User: What surface does this antibody Fv cover on its target, a probable nicotinate-nucleotide adenylyltransferase?

Target sequence: MKKIGLFGGTFDPPHNGHLLMANEVRFQVGLDEIWFIPNHKPPHKTDRKRADSRHRVKMVEAAIESNPHFRLELIEMEREGPSYTVDTVELLKKRHPEDEFFFMIGADMVEYLPKWHRIDDLLQMITFIGMKRPGYTGSTTYSLLFADVPAFDVSSTLIRQRIMQEKPVDYLLPKAVERYIKEHHLYES

Starting design: VH: EVQLVQSGAEVKKPGSSVKVSCKASGGTSSDYSINWVRQAPGQGLEWMGGIDTSEDTINYAQKFQGRVTITADESTSTAYMELSSLRSEDTAVYFCARGKLQFSPRRFIWGQGTMVTVSS VL: QSVLTQPPSASGTPGLRVTISCSGSSSNLGTSSVNWYQHLPGTAPKLLIHSDIERPSGVPDRFSGSKSGTSASLAISGLQSEDEADYYCAAIDIDILGPVFGGGTKLTVL

Co-folded model of the target and the binder:
């Protein structure tokens, strides 16, 4: 039996903020593994400033390669139809009945949980982990775990903008990811 | 329910080309992949390449890069695979398989297969 | 050389159980689902199991799948003579960026 944290995102690109959050959540909550789950690409084919799904998968692989506690999970890439979290969790629990799943979200998103598709069913299947940045003061009536994550005010959007402008991205994302981006000319103007 | 119907069997000489068609009927989604998989006599299934309509990408297996061309005509719901510079080793049954997005063989729907015989 | 490794043959006795293994790596079975296809010569391959364990409508419950880490298994209980066929495992491979298949297992029912 393993305790597994589920970390969903676009990862376009993955960056050191993602890795820091995953590492802190794993340590503070006592999880065995963190599974990075890239979502399916939105159907806007004309957005040339975004990486396609294959590149995003390869970049996550490169980002987590050195950490044996981090794993890539492609379930969102393989699914048919709309991708609701409850559907993903149902499939994962059916495929891994011996394991316990925890779902990672930004603490600022906790207030929107009542609007999630089938949230009551989802709450019966997993425990949410709210990732708190410094200064977070929100509250909820839901039973959640919380982890304190370092402030890392850098986003994938900032990184993409820097690359388009030919500005440095040193220390914002892993070198292996930066090399991949350069080799495949991702995010260039 | 989607059904895939492929073009009929072909006999070809070495050095020529073959173009196999795969017509879909009953499909409603614009987000799918068409993959080409072959089976030589006494051999297993071998992926040759595919086209993903959602991301407008084509991906070829390295073994066939430069010899295979995959296209699709969405107005007729027909995909094509053309294999050039044929050799006797290319004698095989060629299948098209429709999947969902990306490169997953999950829930492939297969055509009936097209026998291509390459003989001198 | 197939990316996924299967035994080239297996045999079983009618009414009993047989299993067919599939071995892969972190770039395929370790990150994505296994899917199983039954193939009778002269026909299209038929989906038996998708998403590691799921049976499509019309597939008998005597077919079952499992996966652990980079290894997967197809089990056939209550073996019948019509189960004599070739069986293939299939998955995504993120290094190839496409589908990969096992070499196939020829099942003989004795």
């Amino acid at each position: 039996m393993k305790k597994i944290g589920l970390f969903g995102g676009t990862f376009d690109p993955p960056h050191n903020g993602h890795l820091l959050m995953a590492n802190e959540v794993r340590f503070q909550v006592g999880l065995d593994e963190i599974w990075f789950i890239p979502n399916h690409k939105p159907p806007h084919k004309t957005d040339r400033k975004r990486a396609d799904s294959r590149h995003r998968v390869k970049m996550v692989e490169a980002a987590i390669e050195s950490n044996p506690h981090f794993r890539l999970e492609l379930i969102e890439m393989e699914r048919e139809g709309p991708s609701y979290t409850v559907d993903t969790v149902e499939l994962l629990k059916k495929r891994h009945p011996e394991d316990e799943f925890f779902f990672m979200i930004g603490a600022d998103m906790v207030e929107y949980l009542p609007k999630w598709h089938r949230i009551d069913d989802l709450l019966q299947m997993i425990t949410f982990i709210g990732m708190k940045r410094p200064g977070y003061t929100g509250s909820t009536t839901y039973s959640l775990l919380f982890a304190d994550v370092p402030a890392f005010d850098v986003s994938s959007t900032l990184i993409r903008q820097r690359i388009m402008q030919e500005k440095p991205v040193d220390y914002l994302l892993p070198k292996a990811v930066e090399r991949y981006i350069k080799e495949h000319h991702l995010y260039e103007s | 329910e989607v059904q895939l119907v492929q073009s009929g069997a072909e006999v070809k000489k070495p050095g020529s080309s073959v173009k196999v068609s795969c017509k879909a009927s009953g499909g409603t989604s614009s987000d799918y992949s068409i993959n080409w998989v072959r089976q030589a006599p006494g051999q297993g299934l071998e992926w040759m390449g595919g086209i993903d309509t959602s991301e407008d990408t084509i991906n070829y297996a390295q073994k066939f890069q430069g010899r295979v061309t995959i296209t699709a005509d969405e107005s007729t719901s027909t995909a094509y695979m053309e294999l050039s510079s044929l050799r006797s080793e290319d004698t095989a049954v060629y299948f098209c398989a429709r999947g969902k997005l990306q490169f997953s063989p999950r829930r492939f729907i297969w055509g009936q297969g097209t026998m291509v015989t390459v003989s001198s | 050389q197939s990316v996924l490794t299967q035994p080239p043959s297996a045999s079983g006795t009618p009414g009993l159980r047989v299993t067919i293994s599939c071995s892969g790596s972190s770039s395929n079975l370790g990150t994505s689902s296994v899917n199983w296809y039954q193939h009778l010569p002269g026909t299209a391959p038929k989906l038996l199991i998708h998403s590691d364990i799921e049976r499509p409508s019309g597939v008998p419950d005597r077919f079952s799948g499992s996966k652990s880490g980079t290894s997967a298994s197809l089990a056939i209980s209550g073996l019948q003579s019509e189960d004599e066929a070739d069986y293939y495992c299939a998955a995504i491979d993120i290094d190839i960026l496409g589908p990969v298949f096992g070499g196939g297992t020829k099942l003989t029912v004795l």

Expert: It covers several helices, a short strand and neighboring loops. VH lies over target H40, S53, R54 and the stretch from M77 to E80. VL reaches target V57 to E61, R71 to L74, E78, K94 and R95. Numbering is sequential along each chain, not by an antibody scheme. Every structure and outcome here is computed from a model of the interface, not measured.

User: What does VH T57→S do?

Expert: Predicted binding is essentially unchanged. This CDR-H2 threonine only grazes target D52 and R54, and serine still brushes R54, so the methyl group seems to contribute little. The starting design stays.

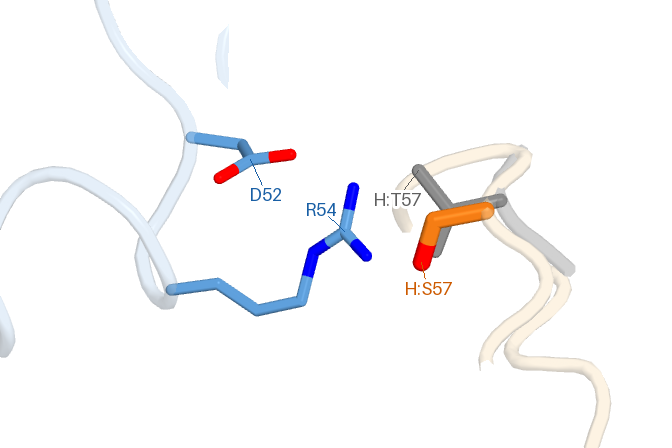
VH T57→S near target D52 and R54, with the old side chain gray, the new one orange and target residues blue. Dashes in these pictures mark polar contacts in a single prediction; the text follows the consensus of the predictions, so the two can differ.

User: What about VH R106→Y with VL G30→W and I92→N?

Expert: This variant is a poorer predicted binder and is dropped. In CDR-H3, tyrosine still rests against target E78 but loses arginine's hydrogen bond to that residue's backbone. In CDR-L3, asparagine gives up isoleucine's packing against target L74 and E78. The CDR-L1 tryptophan adds contact with target R71. The losses may outweigh that gain, but no substitution can be singled out.

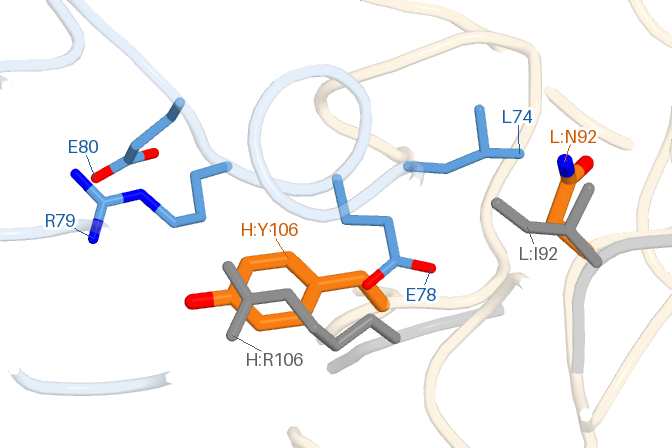
VH R106→Y and VL I92→N with target L74, E78, R79 and E80.

User: And VH R107→Y alone?

Expert: Predicted binding is reduced, so arginine stays. It forms a salt bridge from CDR-H3 to target E80, whereas the tyrosine cannot be placed reliably. The cost could come from losing the positive charge or from accommodating a bulky ring.

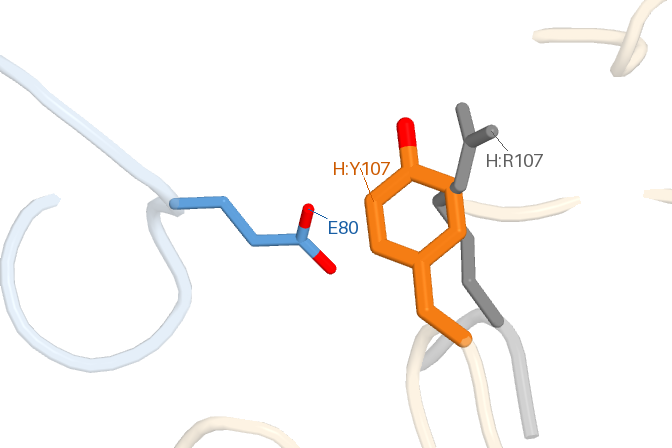
VH R107→Y beside target E80.

User: How does VL D52→A fare?

Expert: It is predicted to bind far worse and is not kept. The CDR-L2 aspartate lies against target R95 and forms a salt bridge with it. Alanine's position is uncertain, but a methyl group cannot pair with that charge, which plausibly explains the large loss.

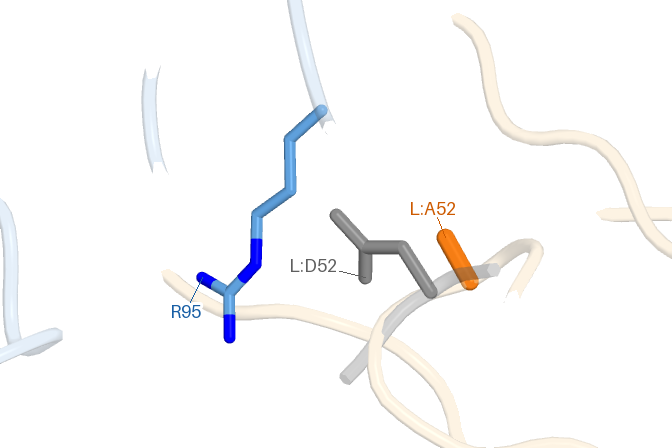
VL D52→A beside target R95.

User: What happens with VL G30→R?

Expert: The substitution is computed to be favorable, giving the best design so far. Glycine's backbone hydrogen bond to target R71 disappears, and the new CDR-L1 arginine sits near that same positive residue. Elsewhere, VH E55 gains packing against target D52. The local contacts do not explain the improvement.

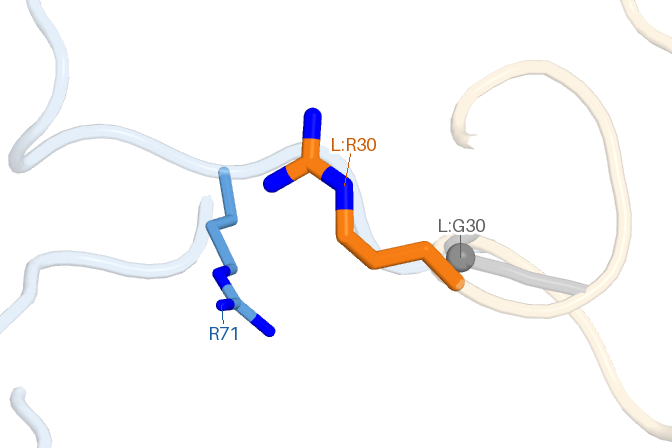
VL G30→R beside target R71.

User: With VL R30 in place, what does VH F103→L do?

Expert: Predicted binding is greatly reduced, and phenylalanine stays. The CDR-H3 ring makes only light contact with target R54 in this design, while leucine skims target S53, V57, M77 and E78. Nearby, VH S104 shifts its hydrogen bond to the backbone of target E78, and VH R106 loses its packing there. The ring may therefore help shape the loop for its neighbors.

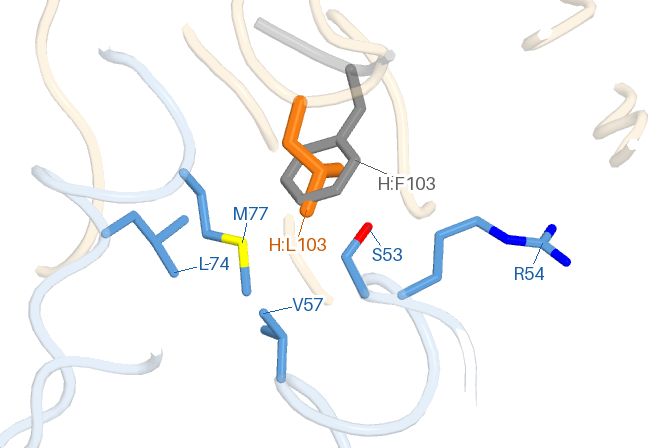
VH F103→L among target S53, R54, V57, L74 and M77.

User: And VL I94→P?

Expert: This variant is expected to be a much weaker binder and is discarded. The CDR-L3 isoleucine sits against V57 and E61 on a target helix. Proline has no dependable modelled position; it may both remove that packing and distort the loop by restricting its backbone.

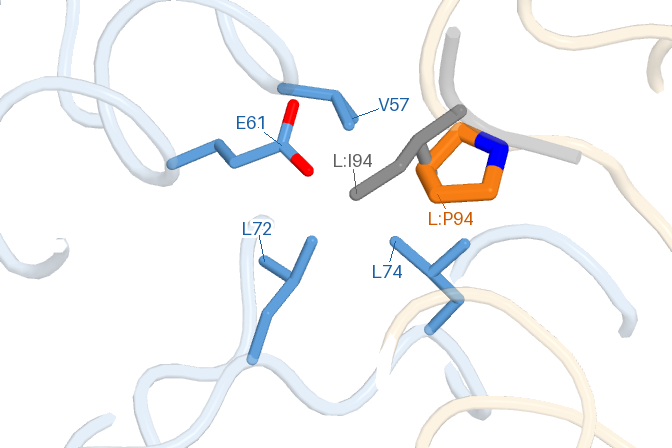
VL I94→P with target V57, E61, L72 and L74.

User: What comes of VH E55→D, Q102→N and S104→T together?

Expert: The combination is computed to be strongly unfavorable, so none is kept. In CDR-H2, glutamate hydrogen-bonds to the side chain and backbone of target S53 and contacts target P42 and D52. The shorter aspartate retains only the like-charge proximity to D52. In CDR-H3, asparagine loosens the contact with target R54, and threonine loses serine's hydrogen bond to target E78. Reach and geometry seem to matter even in conservative substitutions, though their shares are unknown.

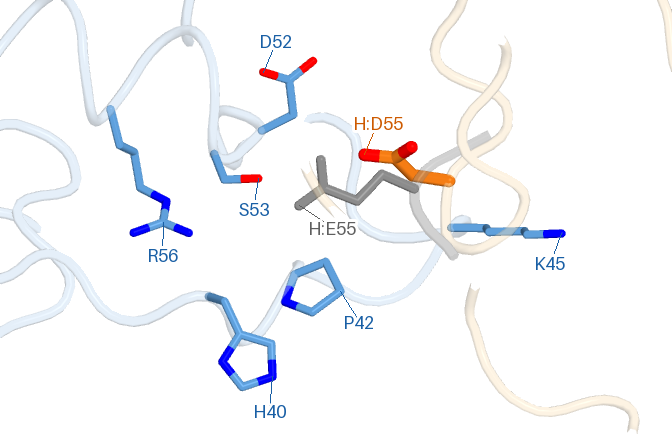
VH E55→D with target H40, P42, K45, D52, S53 and R56.

User: How about VH T57→A and I58→R with VL S51→T and I92→N?

Expert: The variant is predicted to bind worse and is set aside. VH A57 loses packing against target D52, while VH R58, like the isoleucine, hardly reaches target R54. VL T51 keeps serine's contact with target L91. VL N92 gains a hydrogen bond to target E78 as VH S104 loses its own, so the new bond may merely replace an old one. Both variants containing VL N92 are poorer predicted binders, but neither isolates it.

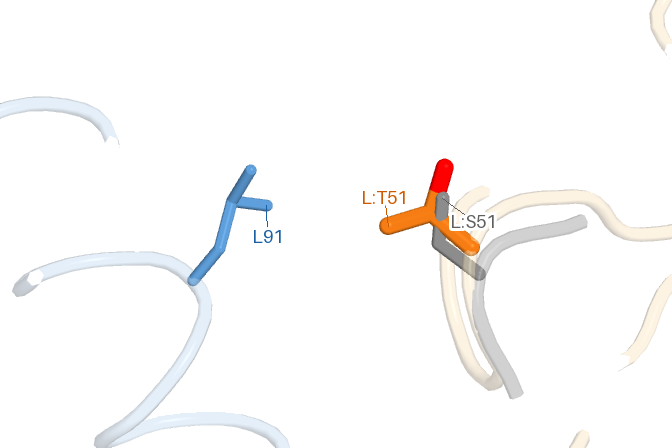
VL S51→T beside target L91.

User: What does VL S32→A do?

Expert: Predicted binding is improved, and alanine joins VL R30 in the best design so far. Both serine and alanine rest against target L74 from CDR-L1. With the contacts unchanged, a reasonable inference is that leucine's nonpolar surface suits a methyl group better than a hydroxyl.

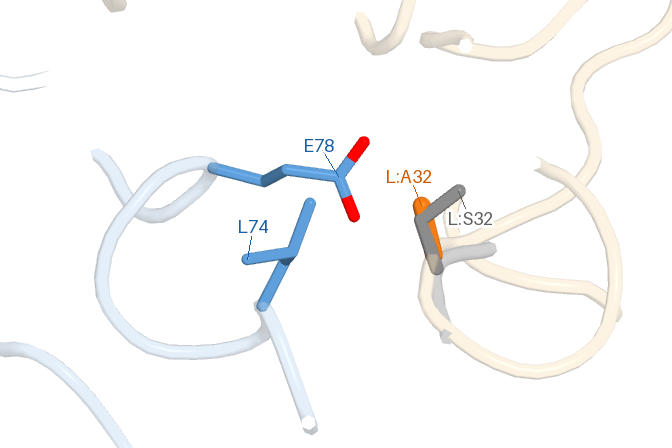
VL S32→A near target L74 and E78.

User: What about VH L101→G, Q102→R and R107→K with VL T31→V?

Expert: This is a better predicted binder, and all four are carried forward. Where VH Q102 simply lay against target S53, arginine hydrogen-bonds to target H40 and S53, packs against both and M77, and pairs backbones with M77. Glycine surrenders leucine's packing on target H40 and M77, perhaps making room. VH D31 also gains hydrogen bonds to target H40 and the G81 backbone.

VL V31 keeps the contact with target L72 and the backbone hydrogen bond to L74, adding nonpolar packing on L74. VH K107 makes no stable contact, so the salt bridge to target E80 is dispensable in this setting. The credit belongs to the group.

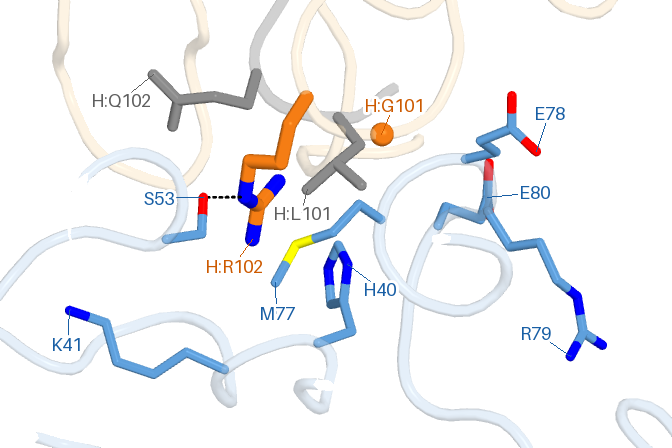
VH Q102→R and L101→G with target H40, K41, S53 and M77 through E80.

User: And VH S54→G and F108→W with VL E54→I?

Expert: The variant is expected to be a stronger binder and becomes the best design so far. In CDR-L2, isoleucine trades a salt bridge with target K94 for hydrophobic contact with target L91. Neither VH position touches the target steadily, before or after, but VH F103 gains packing against target S53, and VL I92 against target L74 and E78. The gain could come from the isoleucine, from indirect loop adjustments, or both.

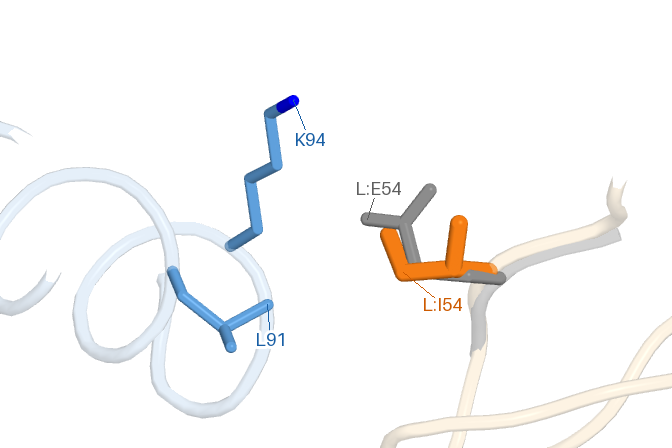
VL E54→I near target L91 and K94.

User: What follows from VH N59→R with VL S33→E, D52→Q and I54→F?

Expert: Predicted binding is sharply reduced, so these are dropped. VH R59 loses asparagine's hydrogen bond and packing with target R54. VL E33 replaces a side-chain hydrogen bond to target E78 with a nearby like charge. It does form a salt bridge with target R95, but VL Q52 loses the aspartate's bridge to that residue. VL F54 touches both target L91 and K94. Repulsion and lost polar contacts are likely causes, consistent with VL D52→A.

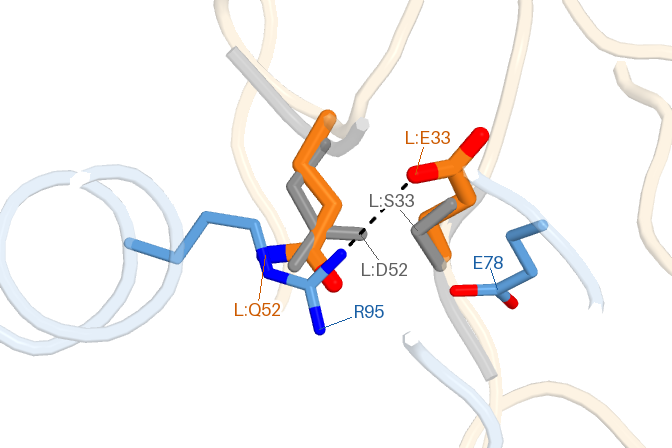
VL S33→E and D52→Q with target E78 and R95.

User: How do VH G54→S, G99→S and R102→Q with VL I54→E fare?

Expert: Together they are computed to be unfavorable and are not adopted. VH Q102 loses arginine's hydrogen bonds to target H40 and M77, and VH D31 also lets go of H40. VL E54 restores the salt bridge to target K94 while still touching L91, but VL A32 and I92 lose packing on target L74. VH S54 only grazes target P43 and K45, and VH S99 has no steady contact. The result supports a role for VH R102 without isolating it.

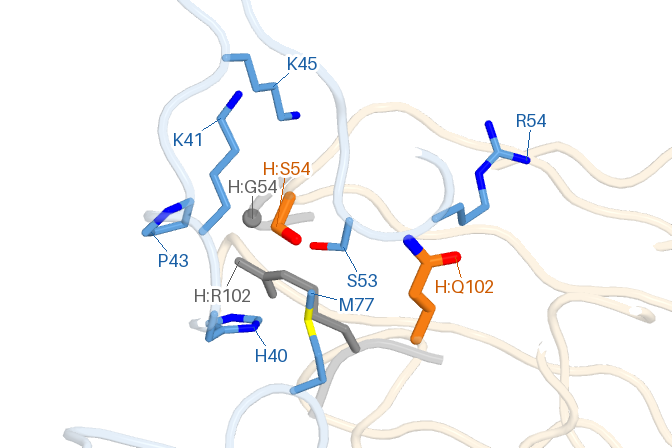
VH R102→Q and G54→S with target H40, K41, P43, K45, S53, R54 and M77.

User: Which design is best overall?

Expert: It carries VH S54→G, L101→G, Q102→R, R107→K and F108→W, with VL G30→R, T31→V, S32→A and E54→I. It is predicted to bind far better than the start, and its interface is modelled with confidence.

Final design: VH: EVQLVQSGAEVKKPGSSVKVSCKASGGTSSDYSINWVRQAPGQGLEWMGGIDTGEDTINYAQKFQGRVTITADESTSTAYMELSSLRSEDTAVYFCARGKGRFSPRKWIWGQGTMVTVSS VL: QSVLTQPPSASGTPGLRVTISCSGSSSNLRVASVNWYQHLPGTAPKLLIHSDIIRPSGVPDRFSGSKSGTSASLAISGLQSEDEADYYCAAIDIDILGPVFGGGTKLTVL

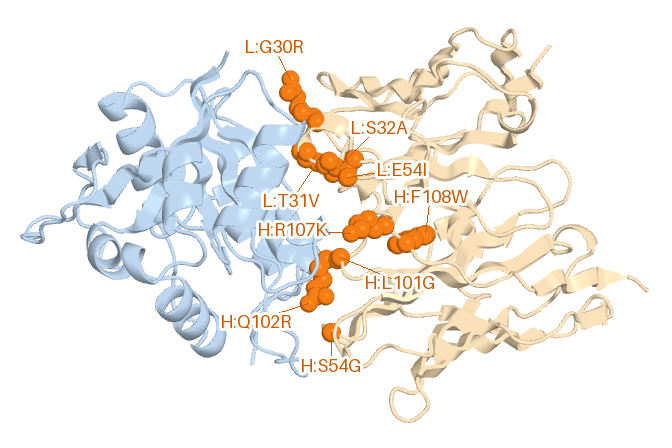
The whole final complex, with the target pale blue, the binder pale orange and side chains that differ from the start as orange spheres.

User: What does this target want from a binder?

Expert: From single substitutions, the predictions favor an acidic VL D52 facing target R95, a branched hydrophobic VL I94 against target V57 and E61, an aromatic VH F103, and a small nonpolar VL A32 on target L74. They also favor VL R30, for unclear reasons.

Less directly, grouped substitutions support a long VH R102 reaching target H40 and M77 with glycine beside it, VH E55 hydrogen-bonding to target S53, and VH N59 to target R54. They also point to nonpolar VL V31 and I92 around target L74, VL I54 on target L91, and small hydrogen-bond donors such as VL S33 beside target E78.

The predictions argue against neutralizing VL D52, proline at VL 94, leucine at VH 103 and tyrosine at VH 107. More tentatively, they discourage shortening the polar side chains that reach target S53 or placing an acid next to target E78.